# Changing an antibody Fv against argininosuccinate lyase

The target is argininosuccinate lyase from Betaproteobacteria: MLKKAVLLGFLVLSGVSHAADADFTLVNRTGYALNEVYISPTQKDNWGKDRLGSNQLLNGQARKFKFGDTKNCVQDIKVIFTDDGSEVEWEGLNLCELDKITLRYNRKTREVSADTE

The starting Fv, numbered sequentially along each chain: VH: EVQLVQSGAEVKKPGASVKVSCKASGYTDTTRPMHWVRQAPGQGLEWIGGIFPGSGNAKYRQKFQGRVTMTADTSTSTVYMELSSLRSEDTAVYYCARGLGVSRRRYTPKAFGVWGQGTLVTVSS VL: DVQVTQSPSSLSASVGDRVTITCRSSQSLSDDPIFPGLSWYLHKPGKAPQLLIYEVSNRASGVPDRFSGSGSGTDFTLTISSLQPEDFATYYCMQSKTFPKTFGQGTKVEIK

A model of the two together, with the target as the first chain:
């Protein structure tokens, strides 16, 4: 009785609330500050507004972005770095199938990676 | 292909202001930074500042701080640079410039690959 | 601010000569967080500047292979392996590691 009730509660809590949810956490571990973050559906005509507003996302910081239930799960992300104005983007990220994106920088390859979880 | 077209030459008196425009054709990414560079007669290239149209943030070289304002009109794909309190040493050709947007790369090179034709601003009494 | 200084300020050379222009930055550009922020430009009177080399050593599209860039740290070089008549111009390096972006003072290349 108790094990069955616990399993039902767990399934209700985990399965329904996250299935269509495009919310995710962006973690900056590049070593450098982000001045701007843009997130837009892949079929986009434009990026829209900077999602950081007047703030930056410093190295080691994380920011949760809320999209709720959206029909546009597949989106592109662009970041602009504070110190040099560099622009880096990733296309075709399914925000409904991930909870976290961690940005890292590899000094040897000179690549900024977006690791999804 | 992106082309940058600037407004025409201007003649101004000391103490006046000038506003130079830079319109991007084929400009579909309104967030891409735009930079302004000038060359006075007999002088080298000098970066003035840059604007990030998606946030409206601008960065200026310190010597221009307080005299320069950069703005963007994303509806017309146009960026503006306004320089006030003009002096004779502000006589120069003013260029807008930006990095190349390449669809096969994840980043835009920081080097200035696309330049406007230049706008001569003459400040004389 | 990061400053860049070019050497020489001017030079005279003949068609066919090998020309070397140096650019020294006040801070290392090897720790540029994303991409090496050293580029080279050609500028002729009455024309917009033209990008030659980006990210230290990459030739821009349409730039002849007689132009090459090299260097690391604080020291960078533009080389023209065999100078041509159309190469008489003023050459600039620019650092873009950080704001403000800064140009070298220029190197004027003249025919002897």
């Amino acid at each position: 009785m108790l094990k069955k009730a616990v399993l039902l509660g767990f399934l209700v809590l985990s399965g329904v609330s996250h299935a269509a949810d495009a919310d995710f956490t962006l973690v900056n571990r590049t070593g450098y500050a982000l001045n701007e973050v843009y997130i837009s559906p892949t079929q986009k005509d434009n990026w829209g507004k900077d999602r950081l507003g007047s703030n930056q996302l410093l190295n080691g910081q994380a920011r949760k972005f809320k999209f709720g239930d959206t029909k546009n799960c597949v989106q592109d992300i662009k970041v602009i770095f504070t110190d040099d104005g560099s622009e880096v983007e990733w296309e075709g990220l399914n925000l409904c199938e991930l909870d976290k994106i961690t940005l890292r920088y590899n000094r040897k390859t000179r690549e900024v990676s977006a690791d999804t979880e | 292909e992106v082309q940058l077209v600037q407004s025409g030459a201007e003649v101004k008196k000391p103490g006046a202001s000038v506003k130079v425009s830079c319109k991007a054709s084929g400009y579909t990414d309104t967030t891409r930074p735009m930079h302004w560079v000038r060359q006075a007669p007999g002088q080298g290239l000098e970066w003035i500042g840059g604007i990030f149209p998606g946030s409206g943030n601008a960065k200026y070289r310190q010597k221009f701080q307080g005299r320069v304002t950069m703005t963007a009109d994303t509806s017309t794909s146009t960026v503006y640079m306004e320089l006030s309190s003009l002096r004779s040493e502000d006589t120069a050709v003013y260029y807008c410039a930006r990095g190349l947007g390449v669809s096969r790369r994840r980043y835009t090179p920081k080097a200035f690959g696309v330049w406007g034709q230049g706008t001569l601003v003459t400040v004389s009494s | 601010d990061v400053q860049v200084t070019q050497s020489p300020s001017s030079l005279s050379a003949s068609v066919g000569d090998r020309v070397t222009i140096t650019c020294r930055s006040s801070q290392s550009l090897s720790d540029d967080p994303i991409f090496p922020g050293l580029s080279w430009y050609l500028h002729k009177p009455g024309k917009a500047p033209q990008l030659l080399i980006y990210e230290v050593s990459n030739r821009a599209s349409g730039v002849p292979d007689r132009f090459s860039g090299s260097g690391s740290g604080t020291d960078f070089t533009l080389t023209i392996s065999s100078l041509q008549p159309e190469d008489f111009a003023t050459y600039y390096c620019m650092q873009s590691k950080t704001f403000p972006k800064t140009f070298g003072q220029g190197t004027k290349v003249e025919i002897k």

Every structure and outcome here is a computed prediction, and none is a measurement.

## Round 1: VH S to N at position 55, VL F to W at position 35

The binder bearing these changes is predicted to underperform the starting design, which remains the incumbent. VH N55 gives up serine's hydrogen bond to target E36 for one to D50. VL W35 rests against target V88, whereas phenylalanine only grazed R110. The new contacts apparently do not repay the loss, although either change could be responsible.

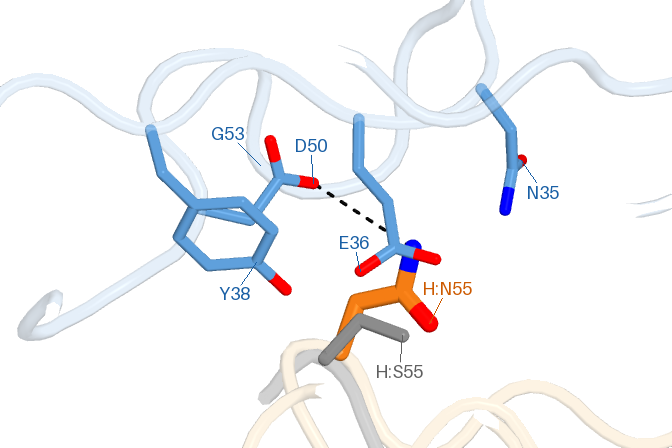
VH S to N at position 55, with the old side chain gray, the new one orange, and target residues including E36 and D50 blue. Each close-up shows one of several predicted models, with close polar atoms joined by dashes; the text follows the consensus of the predictions, so the two can differ.

## Round 2: VH F to M at position 52, VL F to V at position 99

This pair is flagged as probably binding far more loosely than the incumbent. VH F52 lies against target E36, I80 and G85, while VL F99 covers target D83 to G85. The variant cannot be placed reliably, perhaps because it loses both rings bordering target G85.

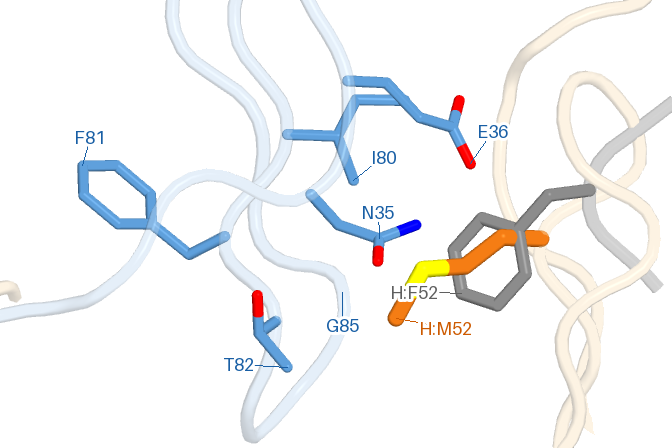
VH F to M at position 52, near target E36, I80 and G85.

## Round 3: VH F to R at position 52, VL P to Y at position 33

The predicted consequence is greatly weakened binding, with no dependable model of the complex. Arginine at VH 52 puts a charge where a ring met nonpolar target I80. Removing VL P33 may also loosen the backbone that hydrogen-bonds to target Y105.

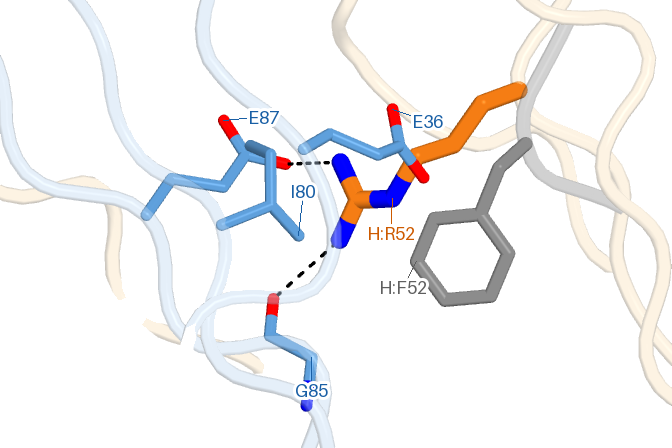
VH F to R at position 52, near target E36, I80 and E87.

## Round 4: VH S to Y at position 55, VH K to D at position 59

Versus the incumbent, this variant is probably much the weaker binder, and its placement is uncertain. Tyrosine may be too large where VH S55 bonds to target E36. VH K59 only brushes target T82, but reversing its charge may repel this acidic surface.

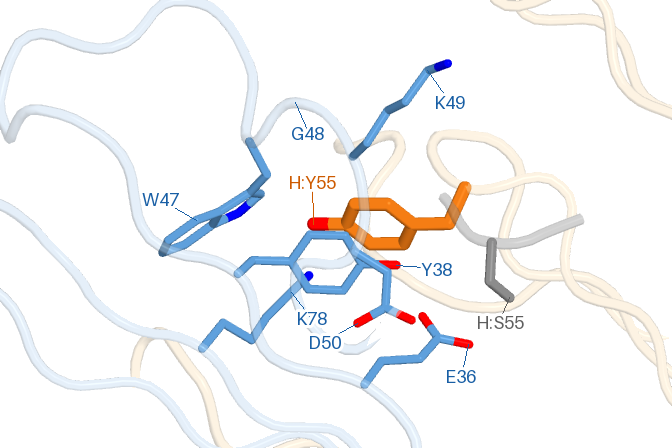
VH S to Y at position 55, overlaid on the earlier pose near target E36, Y38 and W47.

## Round 5: VH S to R at position 103, VL I to P at position 34

Against the target, this form is predicted to perform better and becomes the incumbent. VH S103 had no lasting contact, whereas the longer, positive arginine forms a salt bridge with target D76, lies against W47 and hydrogen-bonds to the K44 backbone. VL P34 gives up isoleucine's contacts with target F81 and Y105. Elsewhere, VH R104 and Y107 gain contacts with target E91 and V112, respectively. Neither change can be credited alone.

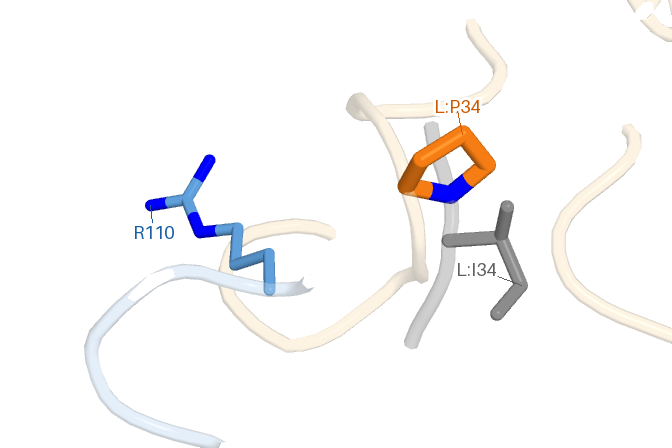
VL I to P at position 34 near target R110, with the old binder overlaid on the new pose.

## Round 6: VH G to N at position 54, VH R to K at position 106

The binder bearing this pair is predicted to underperform the incumbent. VH N54 engages target Y38 and G48. VH K106 keeps arginine's contacts and adds a salt bridge to target E111. However, VH P33 leaves target I80 and E87, which may outweigh these gains.

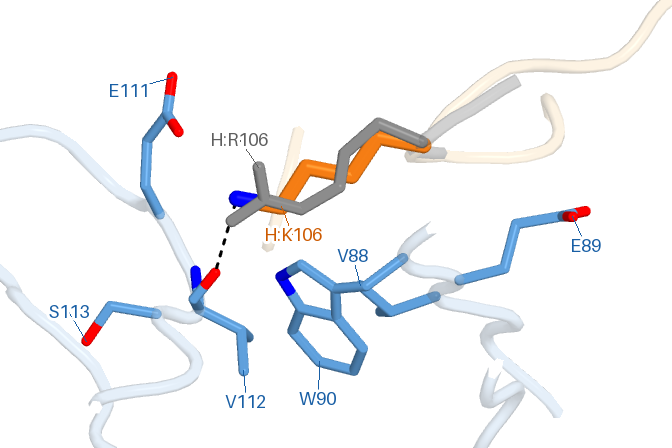
VH R to K at position 106, near target V88, W90 and E111.

## Round 7: VH R to Y at position 32, VH Y to R at position 107

These changes probably make binding far looser than the incumbent's. VH Y32 replaces a salt bridge to target E87 with a hydrogen bond. VH R107 loses tyrosine's hold on target V88 and the V112 backbone. The exchange seems to move positive charge from an acidic site to a nonpolar one.

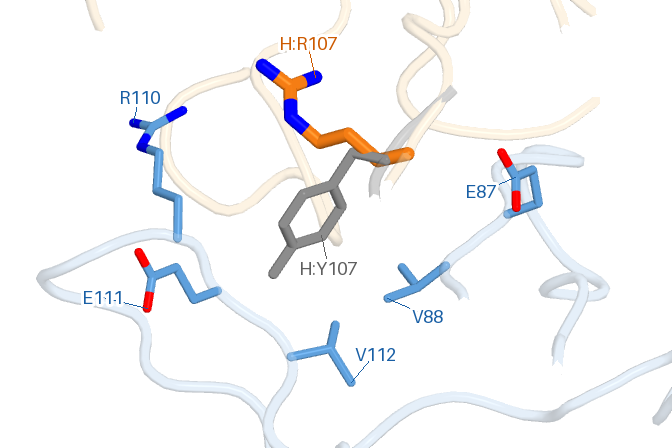
VH Y to R at position 107, near target E87, V88 and V112.

## Round 8: VH T to S at position 31, V to F at position 102, R to T at position 106

The computed consequence is weakened binding. VH S31 still bonds to target K78 but, lacking a methyl group, no longer meets W47. VH F102 finds no stable partner. VH T106 retains the backbone bond to target E89 while losing V88 and W90. Lost packing is the likely cost.

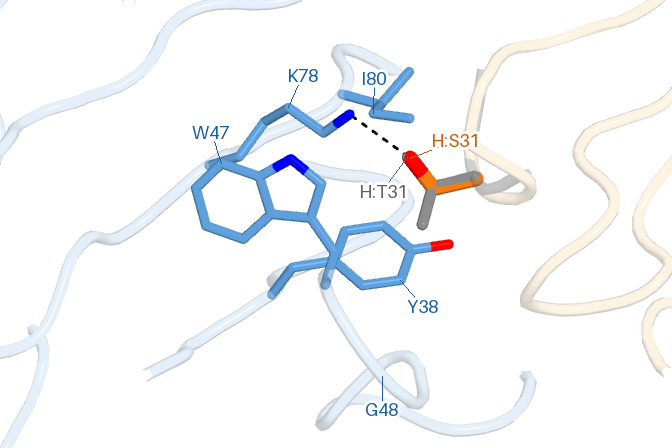
VH T to S at position 31, near target Y38, W47 and K78.

## Round 9: VH G to D at position 54, VL P to D at position 33

Versus the incumbent, this variant is probably the weaker binder. VL D33 trades packing against target Y105 for a salt bridge with R110. VH D54 bonds to target Y38 but sits close to negatively charged E36, so repulsion may offset the new bonds.

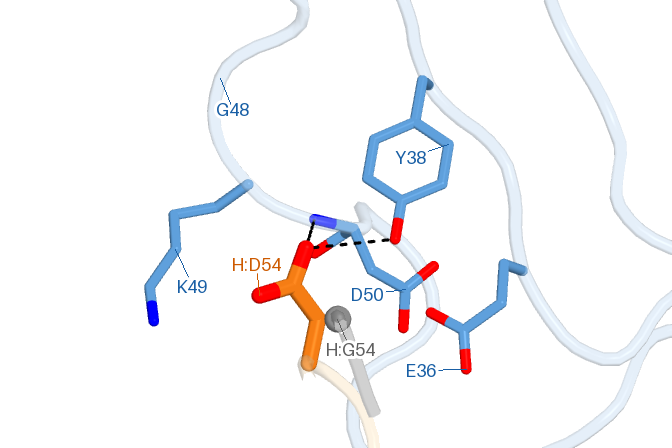
VH G to D at position 54, near target E36, Y38 and D50.

## Round 10: VH S to T at position 55, R to Y at position 104, K to R at position 110

This form is predicted to perform far worse than the incumbent. Beforehand, VH S55 bonds to target N35 and E36, VH R104 meets target E89 and E91, and VH K110 pairs with target D84. No reliable pose emerges, so contacts cannot identify the damaging change.

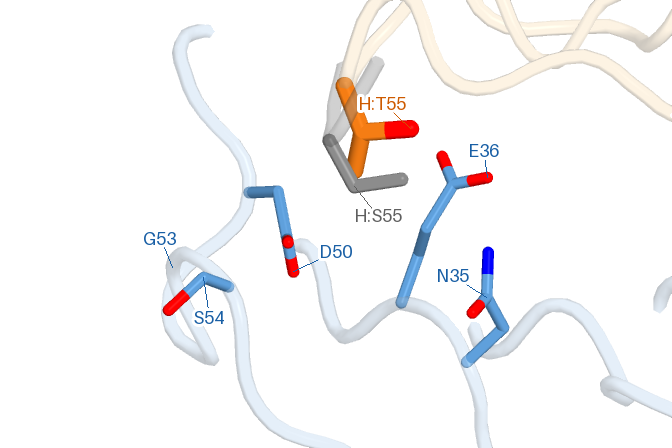
VH S to T at position 55, near target N35, E36 and D50.

## Round 11: VH Y to I at position 107, VL P to M at position 33, VL F to L at position 35

The binder bearing these changes is predicted to outperform the incumbent and replaces it. VH I107 stays against target V88, though the bond to V112 disappears. VL M33 extends proline's contact with target Y105 to Y32 and F81, and VL L35 reaches target R110. Flexible methionine plausibly suits this aromatic patch, but its contribution is not isolated.

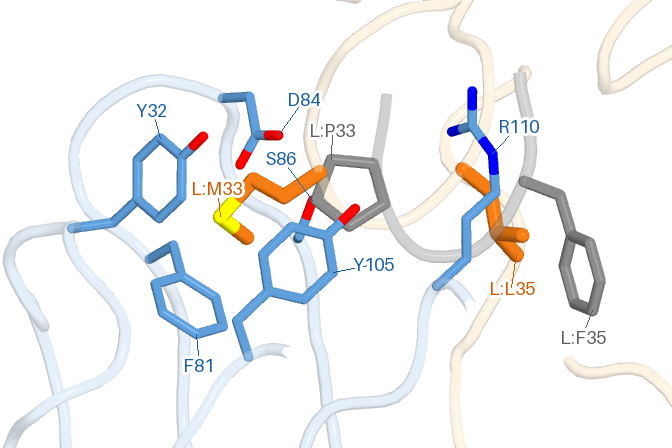
VL P to M at position 33 and F to L at position 35, near target Y32, F81, Y105 and R110.

## Round 12: VH D to S at position 29, VH T to V at position 108, VL K to G at position 97

This set is flagged as probably far looser than the incumbent. VH S29 escapes repulsion from target E87 and E89 but reduces the K78 salt bridge to a hydrogen bond. VH V108 preserves threonine's contacts, and VL G97 removes a positive charge near target D83 and D84. Weaker electrostatic attraction may explain the result.

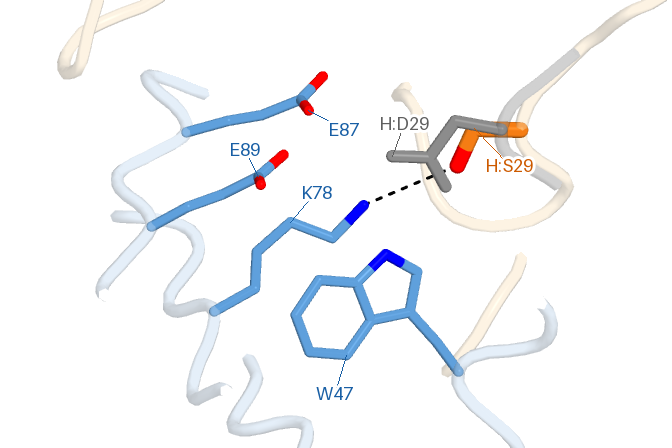
VH D to S at position 29, near target K78, E87 and E89.

## Round 13: VH R to Y at position 32, VH R to M at position 106

The expected consequence is greatly weakened binding. VH Y32 again forfeits the salt bridge to target E87, and VH M106 leaves target V88, E89 and W90 for E111. Together with round 7, this suggests that VH R32 matters, although neither round changes it alone.

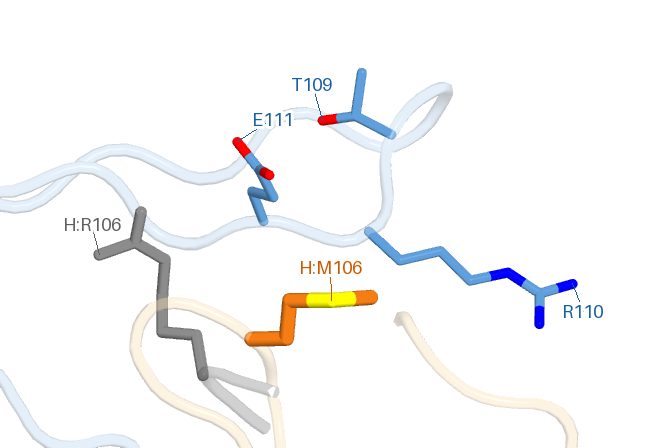
VH R to M at position 106 near target T109 to E111, with the old binder overlaid on the new pose.

## Round 14: VH F to I at position 52, VH R to H at position 106

Versus the incumbent, this variant is probably a far weaker binder. VH I52 still touches target E36 and I80 but misses N35 and G85. VH H106 abandons target V88 to W90 for a bond to the R110 backbone. Both replacements may lack the necessary reach.

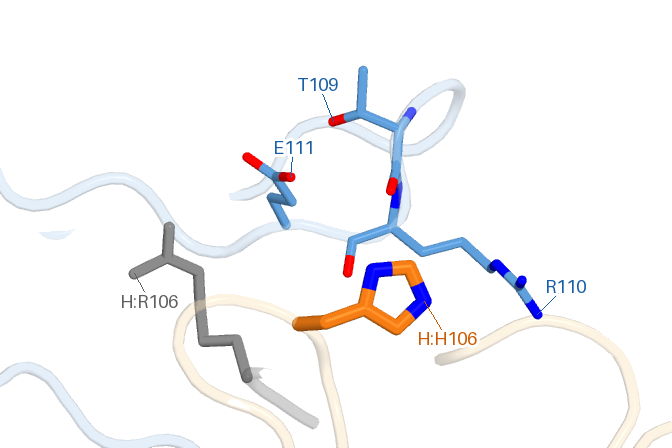
VH R to H at position 106 near target T109 to E111, with the old binder overlaid on the new pose.

## Round 15: VH K to N at position 110, VL K to R at position 101

Against the target, this form is predicted to perform better and becomes the incumbent. VH N110 exchanges the salt bridge with target D84 for hydrogen bonds to its side chain and backbone. VL R101 keeps lysine's bond to that backbone, and VH V102 gains contact with target K78. A short amide may fit this loop well, though either change could supply the gain.

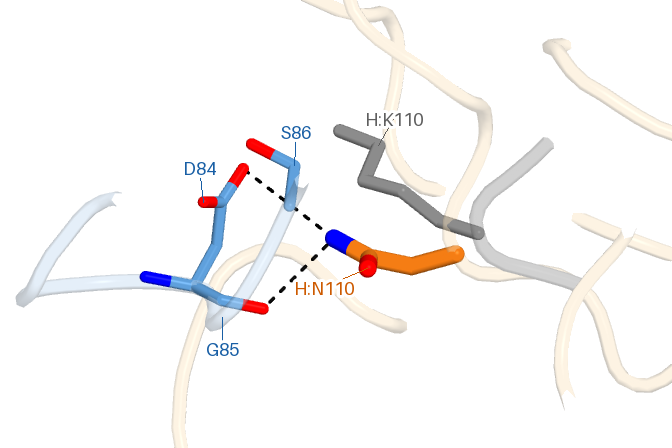
VH K to N at position 110, near target D84, G85 and S86.

## Round 16: VH R to V at position 103, VH N to H at position 110

The binder bearing this pair is predicted to underperform the incumbent. VH V103 loses the backbone bond that arginine now makes with target E89, and neighboring VH V102 detaches from target K78, E87 and V88. VH H110 bonds to target D84 and S86 but no longer to the D84 backbone. A less securely seated CDR-H3 may be the cause.

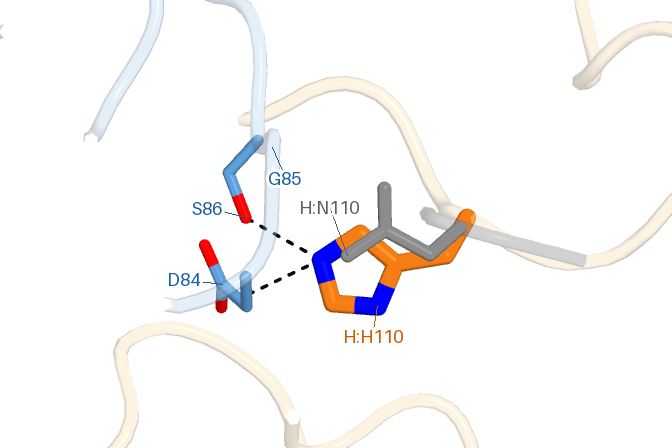
VH N to H at position 110, near target D84, G85 and S86.

## The resulting design

The overall best comes from round 15: VH: EVQLVQSGAEVKKPGASVKVSCKASGYTDTTRPMHWVRQAPGQGLEWIGGIFPGSGNAKYRQKFQGRVTMTADTSTSTVYMELSSLRSEDTAVYYCARGLGVRRRRITPNAFGVWGQGTLVTVSS VL: DVQVTQSPSSLSASVGDRVTITCRSSQSLSDDMPLPGLSWYLHKPGKAPQLLIYEVSNRASGVPDRFSGSGSGTDFTLTISSLQPEDFATYYCMQSKTFPRTFGQGTKVEIK

It carries the changes from rounds 5, 11 and 15 and is predicted to bind far better than the start, with a confidently modelled interface. Some contacts have shifted along the way. VH R105 now holds target E89 and W90, VH R106 meets target T109 and E111, and VL P34 replaces VL M33 against target Y32 and Y105.

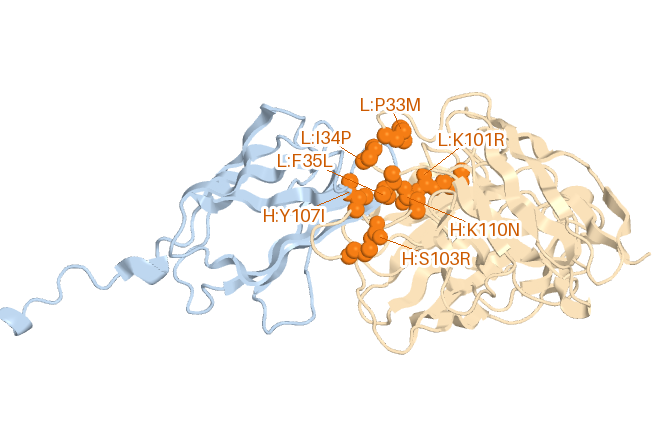
The final complex, with the target pale blue, the binder pale orange and the changed side chains as orange spheres.

## What this target wants from a binder

The predictions favor a CDR-H3 whose backbone pairs with target E87 and E89, through VH R103, R105 and T108. They also favor matched charges: VH D29 with target K78, VH R32 with target E87, and VH R104 with target E91. At target D84, neutral VH N110 alongside VL R101 serves well.

The preferred packing uses aromatic VH F52 and VL F99 around target G85, VH T31 against target Y38 and W47, and nonpolar VH I107 and VL P34 around target Y105.

The models disfavor enlarging VH G54 or S55, adding negative charge near target E36, removing the VH F52 ring, and replacing VH R32 or R106. Because every round combines changes, these preferences for single positions remain inferences.